# Fitting a minibinder to a 2'-5' RNA ligase

Let's begin with a phenylalanine that follows three consecutive prolines in a loop of our target, the 2'-5' RNA ligase from Enterobacteriaceae. Facing it is a minibinder of 79 residues and three helices.

Here is the target: MLNSEELQQLYTRTSEKALAKWKTHPDIGRVREEAFYEPHKLAITSGIQPALTPPLSQLLYELHELVHNDSLADVMPYTGLHFTFFAITMPLYQFRDISMLDQQLPAIFAEHAQNLVATISNLRLVALPNQLLIAGTPDVESQSAKAAFAHQLLDSPWREKLRDRHGDIPLPPPFWHSTLLRYQAEFIPQRFRDYFLAHQSHNYGNVTAQVQMAFTNYNWTEVHSVSGD

And here is the starting binder: SDDDERFLELLIEFYFEVMDDIDFYLARLAEDYDADDGFDRAYDYLVKKFRDAFGDDDEFRDEIEEFIYRYVDRFFRRR

The two are predicted to dock like this:
Amino acid sequence: MLNSEELQQLYTRTSEKALAKWKTHPDIGRVREEAFYEPHKLAITSGIQPALTPPLSQLLYELHELVHNDSLADVMPYTGLHFTFFAITMPLYQFRDISMLDQQLPAIFAEHAQNLVATISNLRLVALPNQLLIAGTPDVESQSAKAAFAHQLLDSPWREKLRDRHGDIPLPPPFWHSTLLRYQAEFIPQRFRDYFLAHQSHNYGNVTAQVQMAFTNYNWTEVHSVSGD
Amino acid sequence: SDDDERFLELLIEFYFEVMDDIDFYLARLAEDYDADDGFDRAYDYLVKKFRDAFGDDDEFRDEIEEFIYRYVDRFFRRR
């Protein structure tokens, strides 16, 4: 579990690696053959969909303006902004499938997170070679609840689905972020790099919302809430 | 040990940079290709992402490539 400073250092180190790659790769590189992510499959996951604050609304607006009819750019829709609390399954479902909700999953979620209001603060941009993210620092209660939820799921029949989704990493993942831009090539183009460089030190404030569990598509434009009952 | 901690830190960083957002891409590959071709494309993509992100760090290359193999194998070889 990372404290606030360690988490912010992780975000900084991640961006520094992307900046180093951009210096030696001035163009977008190889275009990916496949389109963006499969938009019709759903995963069971948990997270928040906060109302857009003025800074985040302006940020998304500016990123959308930078698309310039570039079909390789996938900027997060205004309705899709979300921060994952804890992802549970691979995206294997075509619709909200109640049969996947045996009593243990809703009960464990209810115990740790059903009434949890999460705050993520000190939001900042983070760069990957072909993505831009917004990331921040969770409140202590939410960080503890995420760990308790993940650990109890690992002690349940859901363990194998967690390992299918997350592999063999230590759970839960420590980061708290949302993807703002996905680019369908090795590297984002210069206009997005310039945007990151101009705004990398900006603090975008905080978001607060109630944690939910849902079947969602990749950008949370389809969210089918799981009844916590 | 110090080596175990360094490996786990590297794995978490790789997960943050690549694996956290990869699940729906794997679903796209499974839709567009048969299982063997989907596996090969996913494996090669993830190995390339690792090498691009951490290329001068050979210390844990074999461990990360085995992690990637097992992760992709779970997805494409299930059922």

Every structure and effect we discuss comes from computation, not experiment. Substitutions are always in the binder, and each design is compared with the template, the best design so far.

## 1. D21V and F67S

The predicted outcome of D21V with F67S is a large loss of binding. In the template, D21 on helix 1 hydrogen-bonds to the target's Y37 and Q131 and pairs with its R182. F67 on helix 3 lies against the target's G167–I169 loop. Valine cannot make those polar bonds, and serine offers little surface. The variant has no reliable pose, so we cannot apportion the damage.

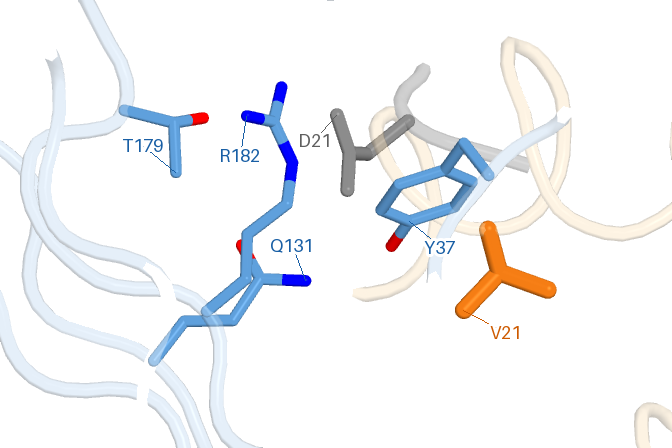
D21V laid onto the earlier pose near target Y37, Q131 and R182, with the old side chain gray, the new one orange and target residues blue. These views use one predicted model apiece and draw its polar contacts as dashes; the text goes by what most predictions agree on, which may be fewer bonds.

## 2. L11R, D20P, F54E and F67Y

If you make L11R, D20P, F54E and F67Y, predicted binding falls sharply. The pose shifts. Binder position 11 leaves the target's I169 and brings a positive charge near its K17, although E54 pairs with that lysine. P20 loses the aspartate's bonds to target R165 and H177, and Y67 finds no lasting partner. A proline in mid-helix may also distort the binder.

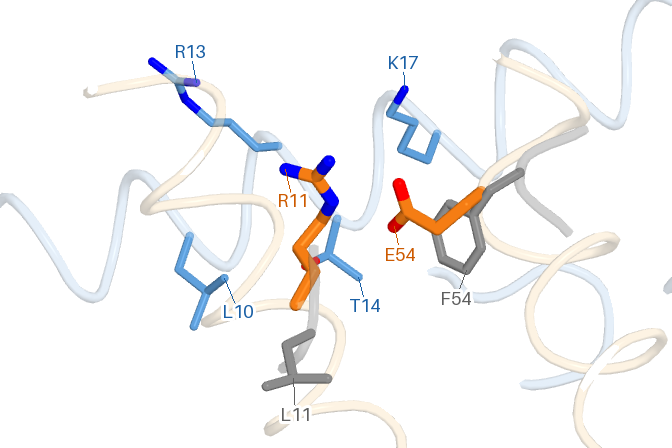
L11R and F54E near target L10, R13, T14 and K17, with the old binder laid onto the new pose.

## 3. L26A, A27V, R28N and R41H

The modelled grip of the L26A, A27V, R28N, R41H variant loosens greatly. The template's L26 rests on target M90, while its R28 and R41 pair with target E38, E33 and E34. Removing two arginines beside this acidic patch plausibly hurts, but the new pose is too uncertain to show how.

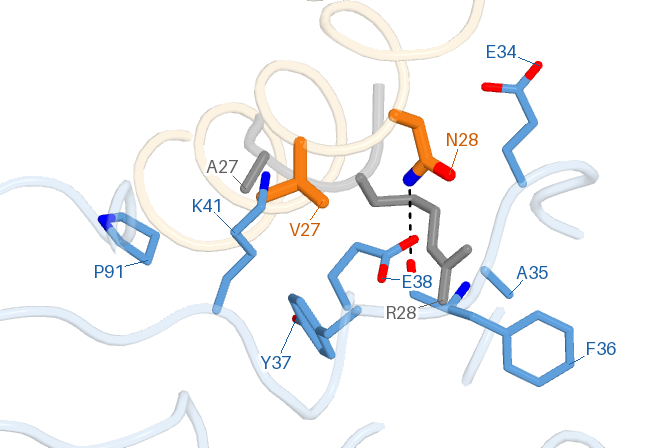
R28N and A27V near target E34, F36, E38 and P91.

## 4. R28K, D32N, K49T and Y71H

Once R28K, D32N, K49T and Y71H are made, the binder is expected to hold more loosely than the template. K28 still pairs with target E38 and adds E34, while N32 remains peripheral. T49 drops a hydrogen bond to target N130. H71 touches only target G167, where tyrosine also reached R165 and H166. Those lost contacts seem likelier causes than the conserved charge at 28.

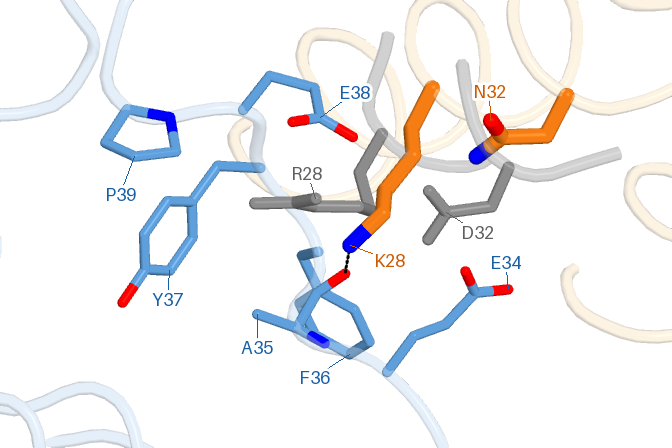
R28K and D32N beside target E34, A35, F36 and E38.

## 5. D20N and E31Y

The computed outcome of D20N with E31Y is essentially no change. N20 gives up the salt bridge to target R165 but keeps the hydrogen bonds to R165 and H177. Y31 settles against target E38. The charge at 20 therefore looks dispensable here, unless the tyrosine compensates. We keep the template.

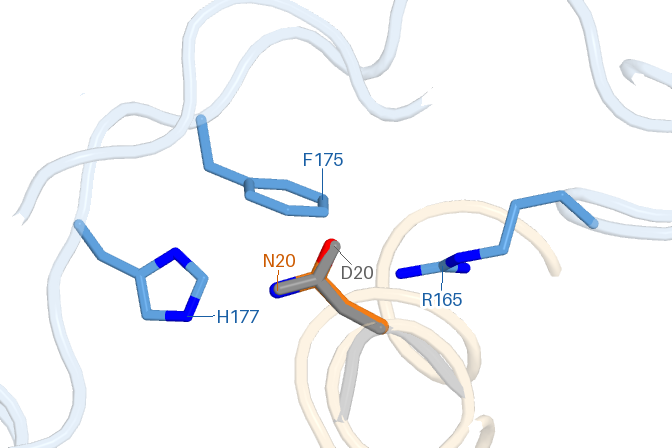
D20N among target R165, F175 and H177.

## 6. L8M and F24W

If you make L8M and F24W, predicted binding stays put. M8 covers target P170 as leucine did. W24 fills the same niche among target Y37, K41, P91 and Y218, adding L42 but losing a backbone bond to E38. There seems to be room for a larger ring, with no net reward, and neither substitution is retained.

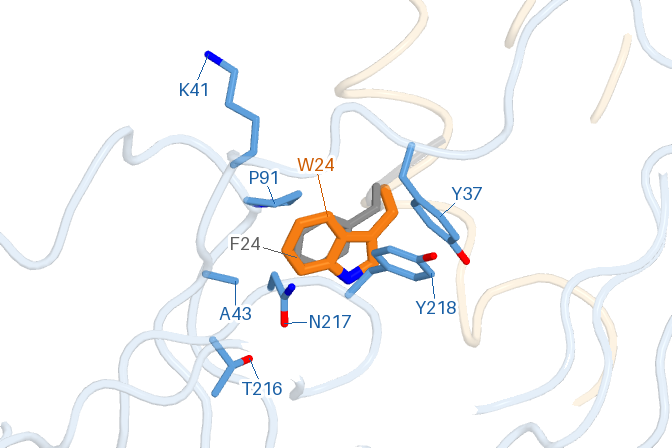
F24W among target Y37, K41, P91 and Y218.

## 7. I12M and Y15F

The predicted grip of the I12M, Y15F variant loosens dramatically. M12 still touches target P174 and adds I169. But look at binder position 15. Tyrosine hydrogen-bonds to target R165 and H166 and packs against H166, I169, P173 and F175, whereas phenylalanine keeps only I169. The binder's D20 also lets go of R165. The missing hydroxyl is our leading suspect, though it is not tested alone.

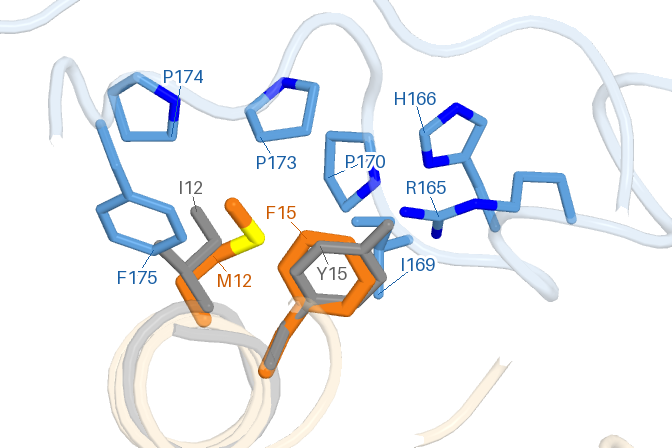
Y15F and I12M beside target R165, H166, I169 and P174.

## 8. D23P and Y71W

Once D23P and Y71W are made, the binder is predicted to grip more tightly than the template. P23 surrenders a salt bridge to target R165, yet still lies against it and M90. W71 spreads across target R165, H166 and G167, and its backbone partner switches from R165 to D164. The binder's M19 also gains target F175 and H177. Broader packing may outweigh the lost charge pair. Both substitutions enter the template.

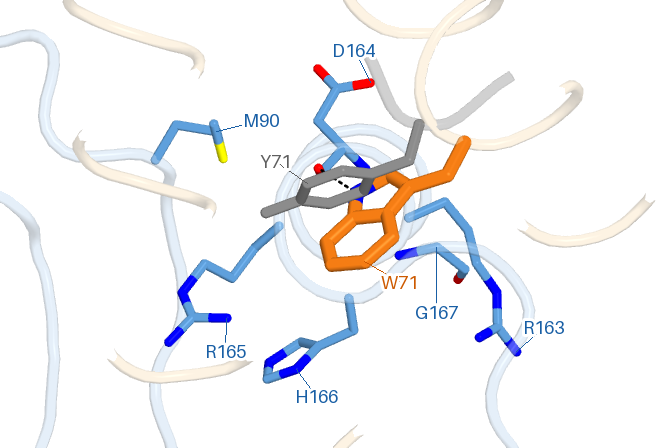
Y71W against target D164, R165, H166 and G167.

## 9. E5R, I12Y, F24H and A53N

The predicted outcome of E5R, I12Y, F24H and A53N is an improvement. Y12 keeps isoleucine's contacts with target P174 and F175, adds I169, and hydrogen-bonds to the backbone of P170. Aromatic rings sit well against prolines, so this is an attractive explanation. However, H24 also gains target F36 and could share the credit. R5 makes no lasting contact, and N53 only grazes the target. All four go forward.

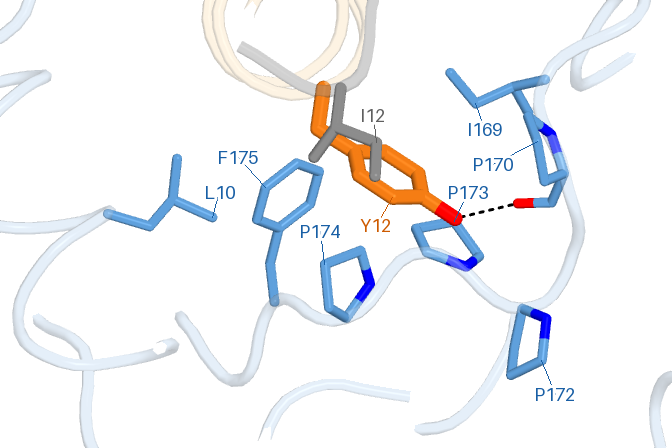
I12Y against target I169, P170, P174 and F175.

## 10. F16Y, D21N, K49L and R74S

If you make F16Y, D21N, K49L and R74S, computed binding goes down. The template's F16 nestles against target Y11, T14 and L133. Y16 leaves them for P173, P174 and the backbone of F175, perhaps because a hydroxyl fits poorly in the original pocket. N21 loses a salt bridge to target R32, which L49 now touches, and S74 loses those to target E160 and D164. The template stands.

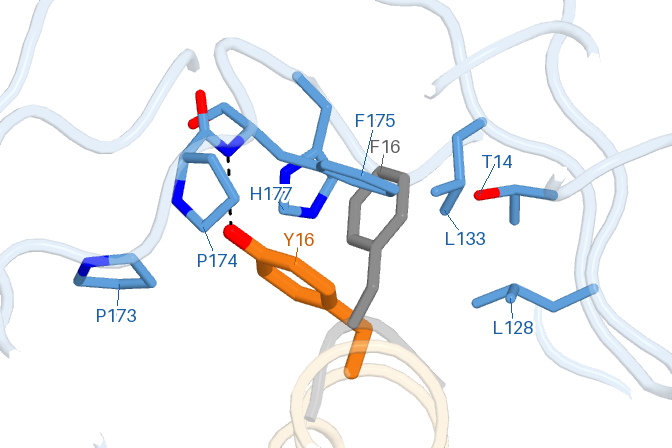
F16Y near target T14, L133, P173, P174 and F175.

## 11. Y12F, N53Q, F67K and R74D

The modelled grip of the Y12F, N53Q, F67K, R74D variant becomes far looser. F12 loses the hydrogen bond to target P170, along with I169 and F175. K67 trades packing along the target loop for polar bonds to its D168. D74 loses its partners, as you might expect of an acid facing target E160 and D164. Q53 stays marginal, leaving three plausible causes.

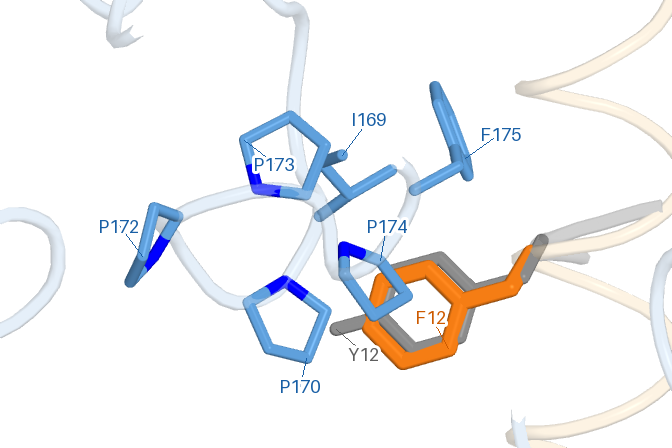
Y12F beside target I169, P170, P174 and F175.

## 12. E13D and Y45L

Once E13D and Y45L are made, the binder is expected to hold about as tightly as the template. The shorter D13 leaves target L10 but preserves the salt bridge to R13. L45 only brushes target F36, where tyrosine sat against it. Those packing contacts appear to matter little, and the template is unchanged.

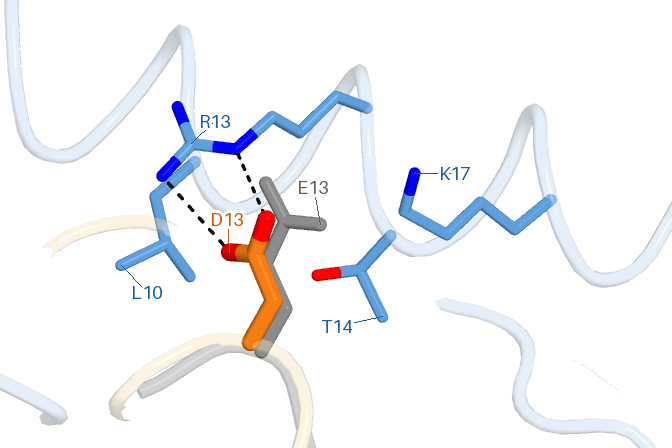
D13 of the E13D substitution beside target L10 and R13.

## 13. P23V, Y25V, R28Y and Y45I

The computed outcome of P23V, Y25V, R28Y and Y45I is a severe loss. V23 keeps target M90 and R165 but misses P91. V25 and I45 both release target F36. Y28 touches that ring, but forfeits arginine's salt bridges to target E34 and E38. Beyond these losses, valines favor helices only weakly and may unsettle helix 1.

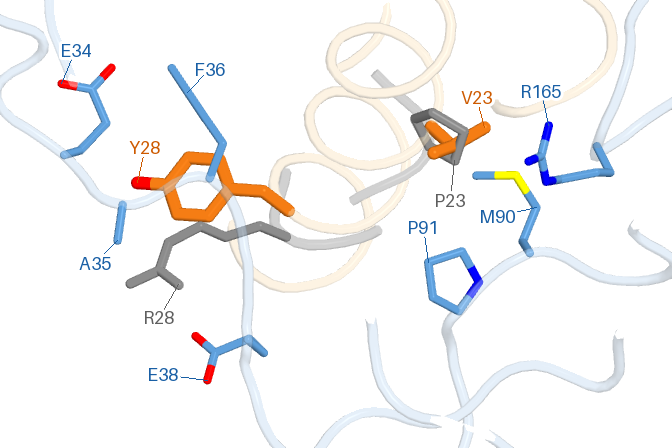
P23V and R28Y near target E34, F36, E38, M90 and R165.

## 14. P23W, Y25V, D32H and F75Q

If you make P23W, Y25V, D32H and F75Q, predicted binding drops steeply. W23 touches the same target residues as proline, and H32 removes a like-charge encounter with target E34, so neither contact pattern explains the drop. V25 again leaves target F36, and Q75 exchanges packing on target M90 for a backbone bond to D164. Lost aromatic packing is one possible reading.

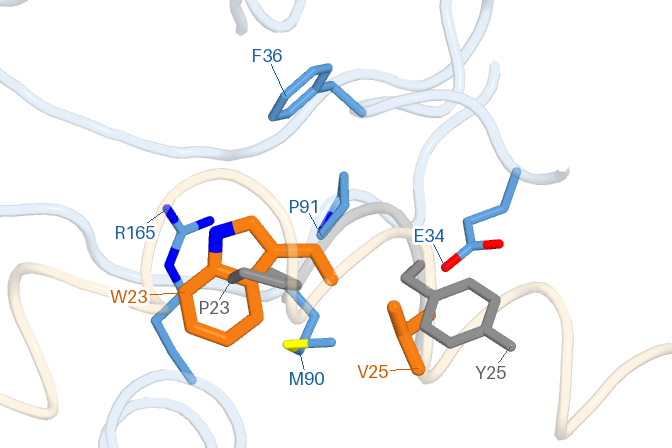
P23W and Y25V near target E34, F36, M90, P91 and R165.

## 15. Y12L and W71M

The predicted grip of the Y12L, W71M variant loosens. L12 retains target P174 and F175 but loses I169 and the bond to P170. M71 touches only target G167. Both positions give up a ring and a hydrogen bond together, so we cannot separate their effects.

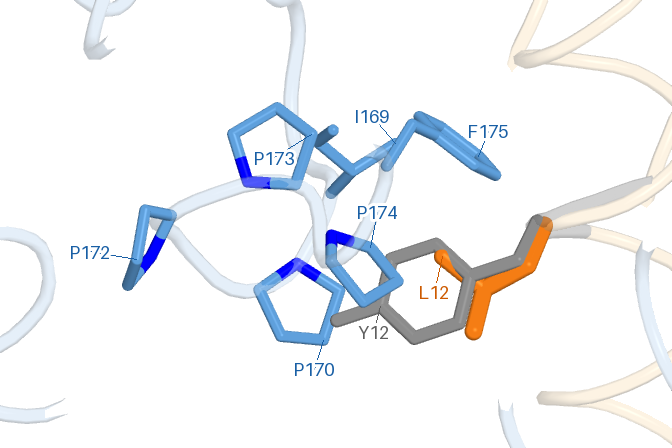
Y12L beside target I169, P170, P174 and F175.

## What the predictions favor

The best design overall is design 9, which carries E5R, I12Y, D23P, F24H, A53N and Y71W. It is predicted to bind better than the start, with a confidently modelled interface.

Its sequence is: SDDDRRFLELLYEFYFEVMDDIPHYLARLAEDYDADDGFDRAYDYLVKKFRDNFGDDDEFRDEIEEFIYRWVDRFFRRR

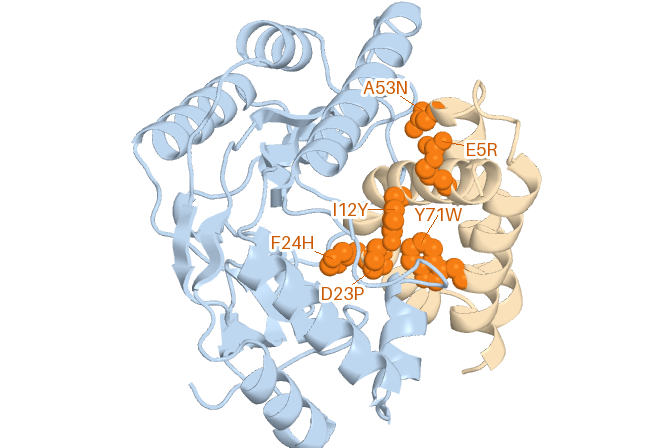
The final complex, with the target pale blue, the binder pale orange and side chains that differ from the start as orange spheres.

Remember that substitutions come in groups, so every preference here is an inference. The predictions favor aromatic side chains that also hydrogen-bond along the target's D164–F175 stretch: binder Y12 at P170, Y15 at R165 and H166, and W71 at D164. They favor plain phenylalanines at binder 16, against target L133, and at 67, against target I169. Binder P23, L26 and F75 cover target M90, while rings at 24 and 25 meet its F36.

Around that core, the favored charges complement the target: acids at binder 13 and 21, and arginines at 28 and 74 facing its acidic patches. Position 20 appears to accept an acid or an amide, and 24 several different rings.

Avoid stripping the hydroxyl from binder 12 or 15, adding one at 16, or shrinking the aromatics at 25 and 71. Be wary, too, of trading hydrophobic packing for polar contacts at 67 or 75. Each of these changes accompanies weaker predicted binding.